Mutations in a nanobody designed against an ASCH domain-containing protein

The target is an ASCH domain-containing protein with the sequence: MSAHAIFDLAPLGSIVSWSDATPQPPERHKKKLSAWKTRNSQGRLIRKHGERTTGSYVARPDFTIHEGDFGGNGTIIVRIHRTFSVDSELIFNVLERPRTGSVRIFDRAGEYAELVHLAEDREAAEAWLKRHGYPNAVLDEVTANEVAADVIEGRAAA

The starting nanobody, numbered sequentially along its chain, is: QVQLQESGGGLVQPGGSLRLSCIASGRTALIDVMGWFRQVPGKERTFVSGIKLVNGKTYYVNSVKGRFTISRDRAKNTVYLQMNSLKPEDTAVYYCAALDLLKKGQYWGQGTQVTVSS

All structures and effects on binding described here are predictions from computation, not measurements.

Trial 1 combines Y59→F in CDR2 with L99→H in CDR3 and ranks far lower than the starting design. Originally, Y59 rests against target V78 and I80, and L99 against target F70. The variant cannot be placed reliably, so the lost hydroxyl and the new polar ring cannot be judged separately.

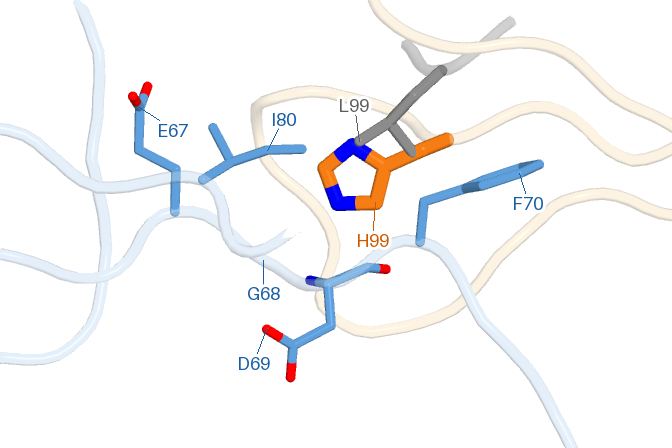
L99→H is shown near target D69, F70 and I80, with the old side chain gray, the new one orange and target residues blue. Only one of the repeated predictions is pictured each time, with dashes for its possible hydrogen bonds; a bond that most other predictions lack is treated as absent in the text.

Trial 2, V33→L in CDR1 with L99→Q, is predicted to be harmless but brings no gain. The longer residue 33 reaches target G68 as well as F70, while Q99 trades its F70 contact for a hydrogen bond to the target D69 backbone. The pose shifts, gaining bonds to target Q42 and losing contacts with E27, changes that may offset each other. The starting sequence remains the working design.

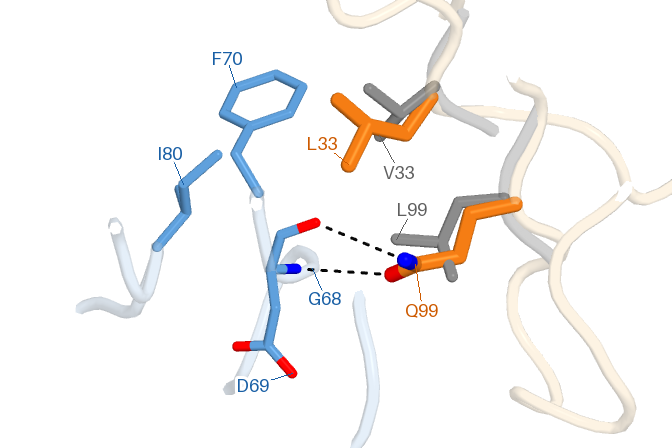
V33→L and L99→Q are shown near target G68, D69, F70 and I80, with the old binder laid onto the new pose.

Trial 3 introduces L30→E in CDR1 and L101→R in CDR3, and the predicted effect is strongly negative. The L30 backbone previously bonds to target K37, and L101 lies against target E67, G68 and I80. A charge may suit the latter, partly nonpolar site poorly, but no dependable pose emerges to support this.

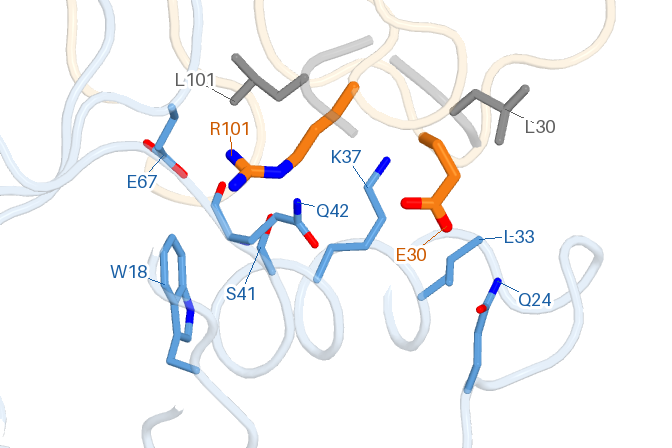
L30→E and L101→R are shown near target L33, K37 and E67, with the variant laid onto the earlier pose.

In trial 4, G35→W in CDR1 and K52→Q in CDR2 rank much worse. G35 only grazes target F70, and K52 forms a salt bridge with target E67. The variant's placement is uncertain, and either crowding by tryptophan or loss of the positive charge could be responsible.

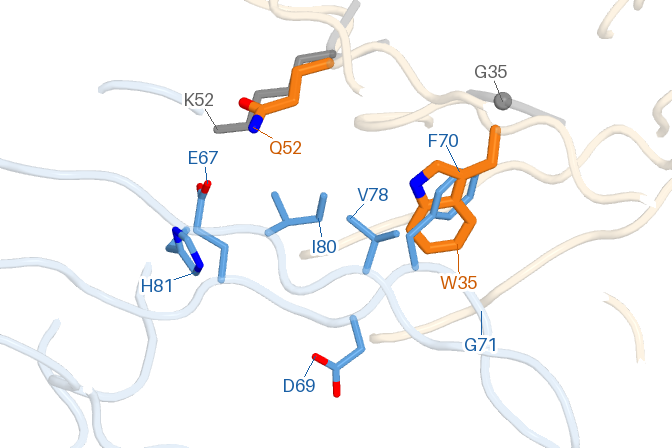
G35→W and K52→Q are shown near target E67, F70 and I80, with the variant laid onto the earlier pose.

Trial 5, L30→P alone, is inferior by the score. Proline contacts target L33 and K37 but no longer makes the backbone hydrogen bond to K37. The binder's R27 and K52 also lose their salt bridges to target E27 and E67, suggesting that the rigid ring disturbs how CDR1 and its neighbors sit.

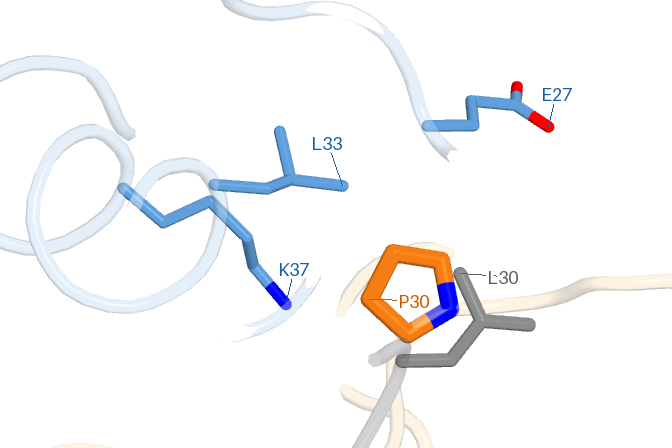
L30→P is shown beside target E27, L33 and K37.

Trial 6 pairs T28→K in CDR1 with A98→L in CDR3 and is predicted to be very harmful. The original residues only brush the target, T28 at K30 and A98 at F70. Repulsion between lysines or excess bulk at position 98 is plausible, though the complex is too uncertain to show either.

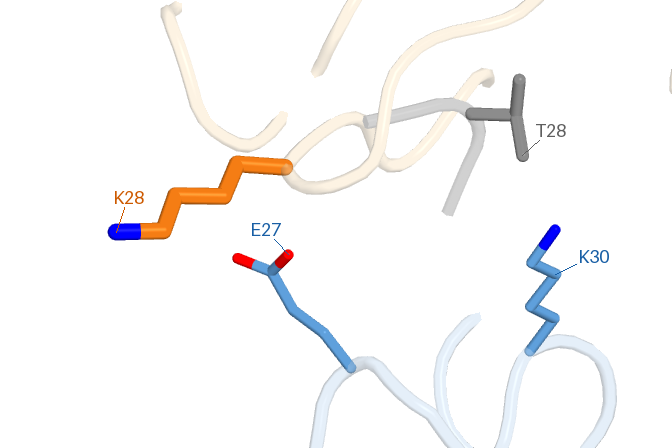
T28→K is shown near target E27 and K30, with the variant laid onto the earlier pose.

Trial 7, I31→D in CDR1 with Q106→N in CDR3, ranks far lower. I31 has no consistent target contact, whereas Q106 lies against target F70 and bonds to the G71 backbone. Asparagine may fall short of that bond, or aspartate may unsettle CDR1; without a reliable pose, the cause stays open.

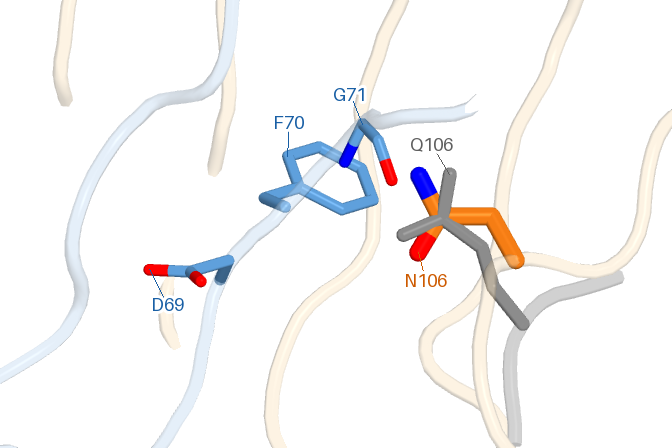
Q106→N is shown near target D69, F70 and G71, with the variant laid onto the earlier pose.

Trial 8, K52→R, ranks higher and becomes the working design. Both residues form a salt bridge with target E67, so that contact alone does not explain the gain. Arginine's broad, flat tip offers more hydrogen bond donors and may fit this site better.

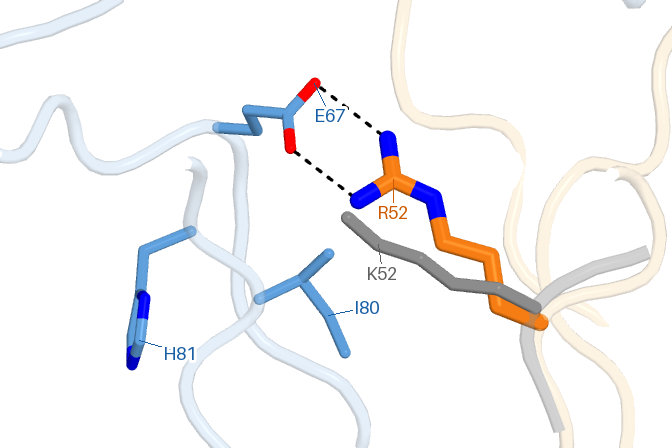
K52→R is shown beside target E67, I80 and H81.

Trial 9 makes V54→D and T58→L in CDR2, and the predicted effect is positive. Aspartate keeps valine's contact with target T38 and adds a salt bridge to target R82, while the binder's A29 gains a backbone bond to target K37. Position 58 stays off the target, making the new charge pair the likelier cause, although it is not tested alone. Both mutations are carried forward.

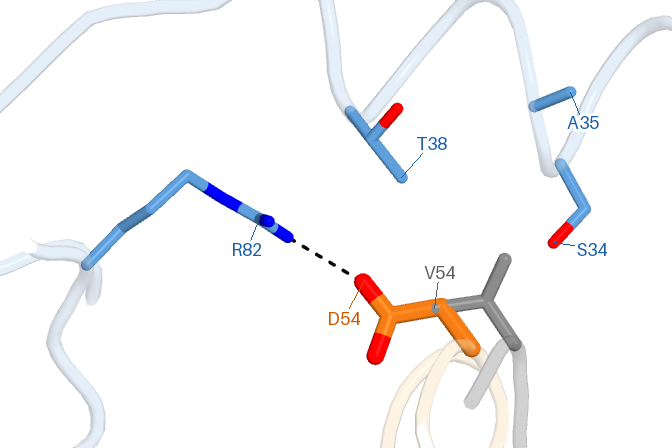
V54→D is shown beside target S34, T38 and R82.

In trial 10, I31→L and Q106→H rank worse than the working design. Neither residue at 31 contacts the target consistently. Histidine preserves glutamine's contacts with target F70 and G71 and adds a bond to the D69 backbone. However, hydrogen bonds from the binder's A29, E44 and N77 disappear, which may outweigh that addition.

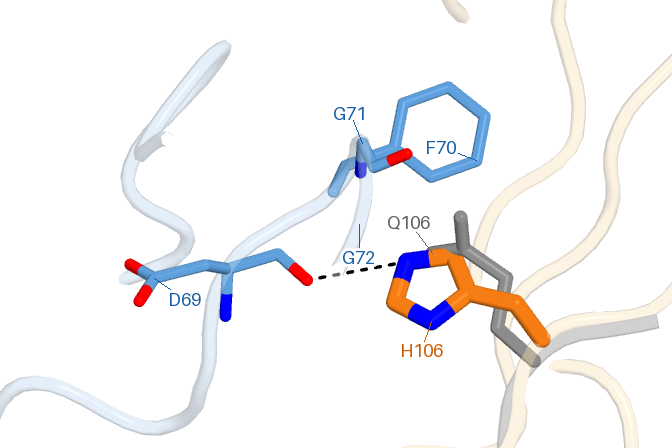
Q106→H is shown beside target D69, F70, G71 and G72.

Trial 11, D32→Q in CDR1, is far inferior by the score. Aspartate forms a salt bridge with target K37, while the neutral glutamine merely skims target I80. The backbone bonds from the binder's A29 and L30 to K37 also vanish, suggesting that the charge pair anchors this loop.

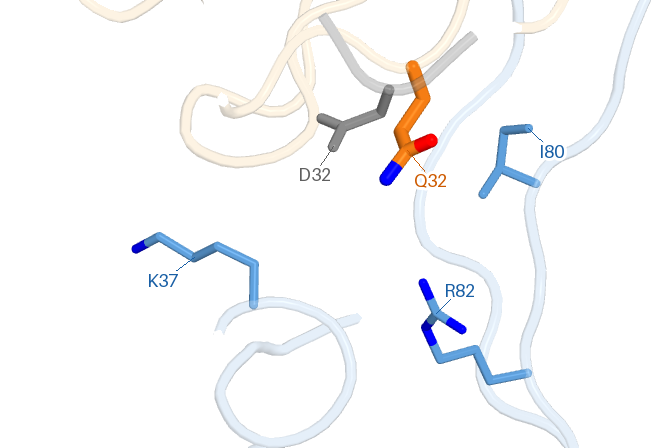
D32→Q is shown with target K37, I80 and R82.

Trial 12, N55→E with K57→R in CDR2, ranks about level with the working design and is not kept. Neither original residue holds a target contact. E55 forms a salt bridge with target R82, and R57 grazes target H81. The extra bridge may add little because the binder's D54 already pairs with R82.

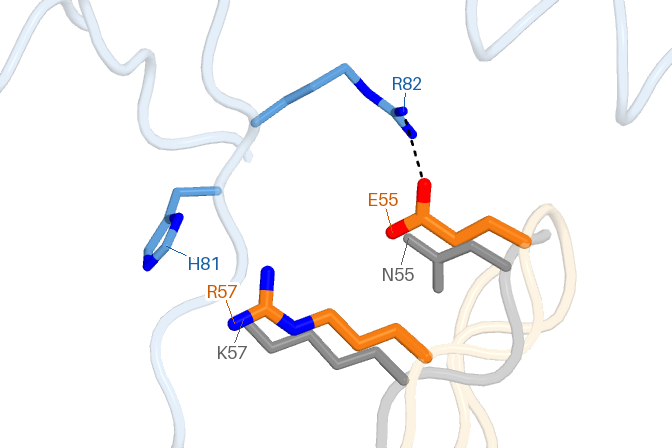
N55→E and K57→R are shown beside target H81 and R82.

Trial 13 tests K57→R alone, which is predicted to be harmless, and the working design stands. The charge is conserved, and arginine gains only a faint contact with target H81. The binder's L30 and E44 lose hydrogen bonds to target K37 and T75, so these appear dispensable.

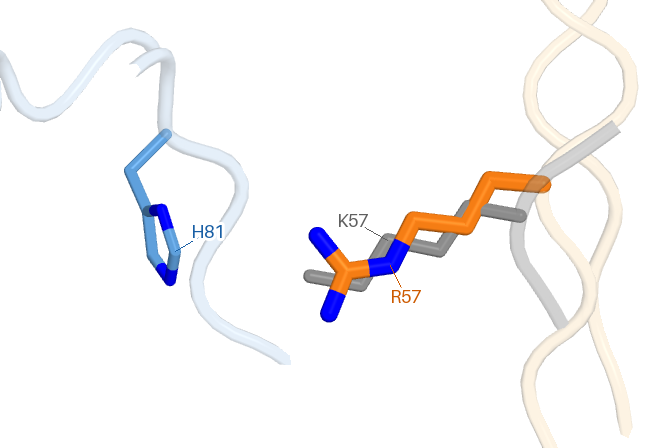
K57→R is shown beside target H81.

Trial 14 combines L30→Y with Q106→H, and the predicted effect is neutral, so neither is adopted. Tyrosine retains the backbone bond to target K37, bonds to E27 and leans on L33. Histidine again adds a bond to target D69. Comparison with trial 10 suggests either that I31→L causes the loss there or that tyrosine offsets a cost of histidine here.

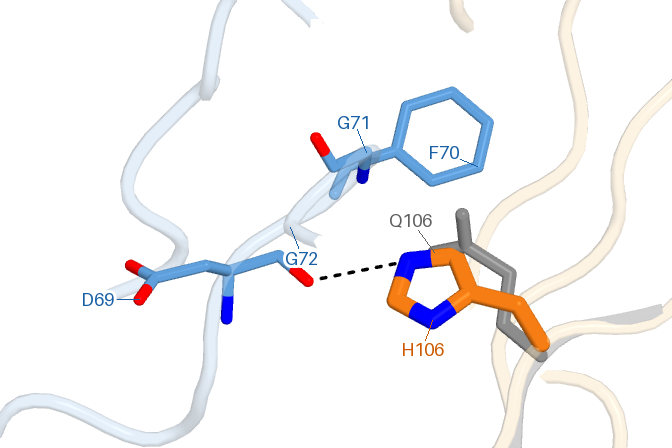
Q106→H is shown with target D69, F70, G71 and G72.

Trial 15, R52→P, ranks far worse. Despite lying near the like-charged target R82, arginine bridges to E67 and bonds to the H81 backbone. Proline makes no lasting contact, and the binder's D54 loses its contact with target T38. Both the missing charge and a distorted CDR2 probably contribute.

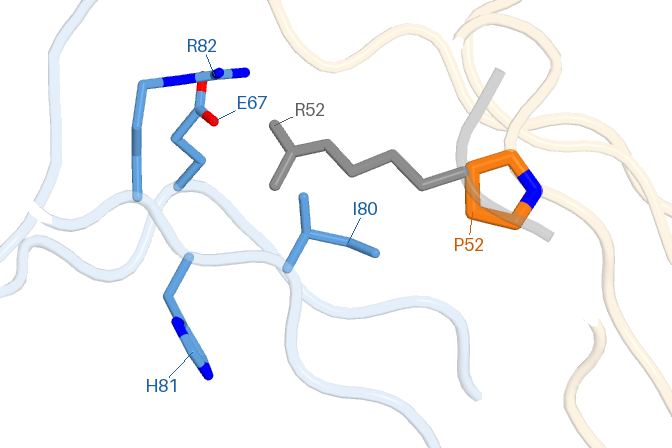
R52→P is shown beside target E67, I80, H81 and R82.

Trial 16, K57→R with L102→R in CDR3, is superior by the score, and both mutations enter the working design. Leucine hardly reaches target S41, whereas R102 lies along target K37 and bonds to the N40 backbone. R57 again only brushes target H81. Since K57→R alone is neutral, the gain most likely comes from the reach and hydrogen bonding of R102.

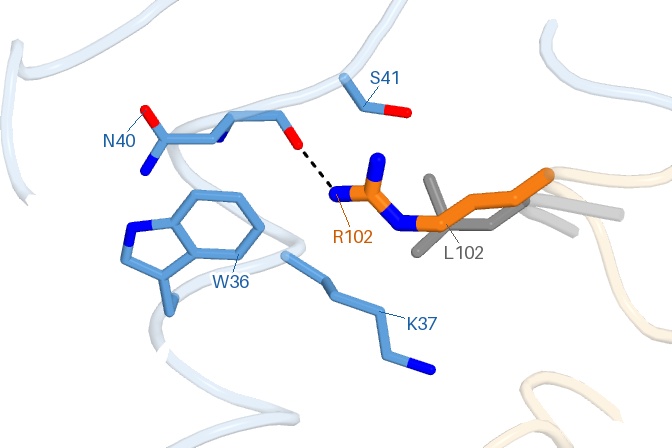
L102→R is shown beside target W36, K37, N40 and S41.

Trial 17 makes R27→G and D32→N in CDR1 and is predicted to be strongly harmful. The salt bridges to target E27 and K37 both disappear, and neither replacement holds a contact. The binder's T28 and R102 also lose hydrogen bonds. The result agrees with a need for charge at position 32 but does not isolate the role of R27.

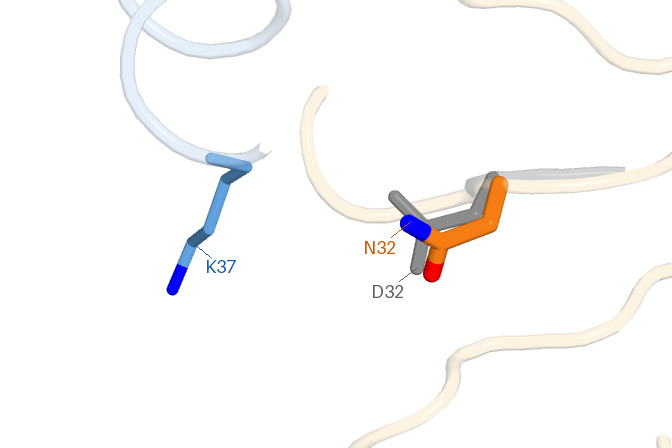
D32→N is shown beside target K37.

Trial 18, L99→W, ranks much lower. Leucine sits against target F70, and the tryptophan variant has no trustworthy placement. Because glutamine is tolerated in trial 2 while both variants with a ring here fare badly, limited space is a more likely explanation than a strict need for a nonpolar residue.

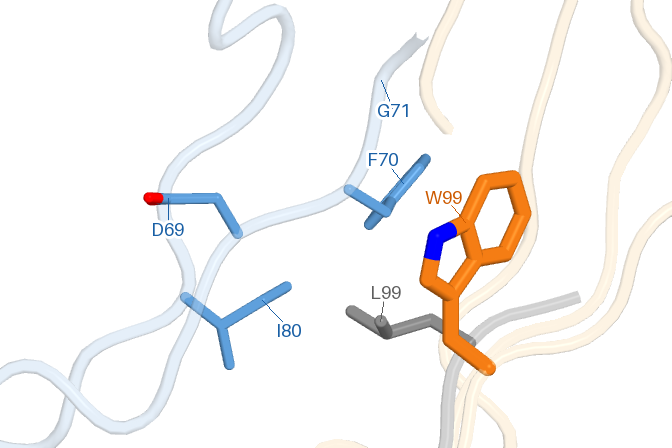
L99→W is shown near target D69, F70, G71 and I80.

The best design overall comes from trial 16 and carries K52→R, V54→D, K57→R, T58→L and L102→R. It ranks far higher than the start and has a confidently predicted interface.

Its sequence is: QVQLQESGGGLVQPGGSLRLSCIASGRTALIDVMGWFRQVPGKERTFVSGIRLDNGRLYYVNSVKGRFTISRDRAKNTVYLQMNSLKPEDTAVYYCAALDLRKKGQYWGQGTQVTVSS

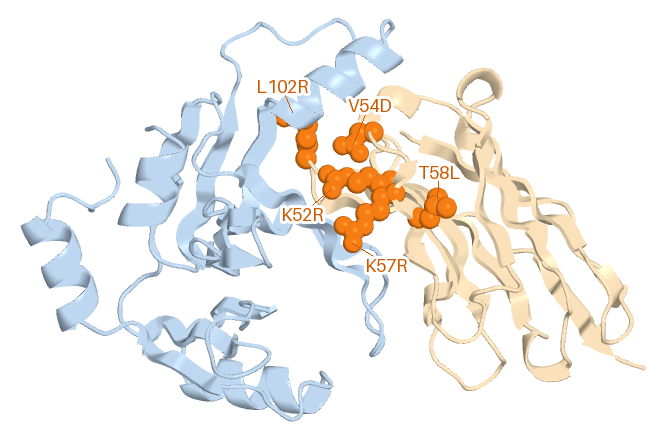
The final complex is shown with the target pale blue, the binder pale orange and the side chains that differ from the start as orange spheres.

The predictions favor a binder that covers target F70, V78 and I80 with nonpolar and aromatic side chains, here V33, F37, F47, Y59, A97, L99 and L101, while Q106 bonds to the target G71 backbone. Around this patch they favor complementary charges. The evidence is clearest for aspartate at 32 facing target K37 and arginine at 52 facing target E67. It is less direct for aspartate at 54 facing target R82 and arginine at 27 facing target E27. Arginine at 102, reaching the target N40 backbone, also appears helpful, while position 57 accepts lysine or arginine.

The predictions disfavor removing the charge at 32, proline at 30 or 52, and tryptophan at 99. Added bulk at 35 or 98 and a charge at 101 are suspect, although these appear only in paired mutations. Extra polar contacts, such as those made by E55 and H106, do not by themselves ensure a higher rank.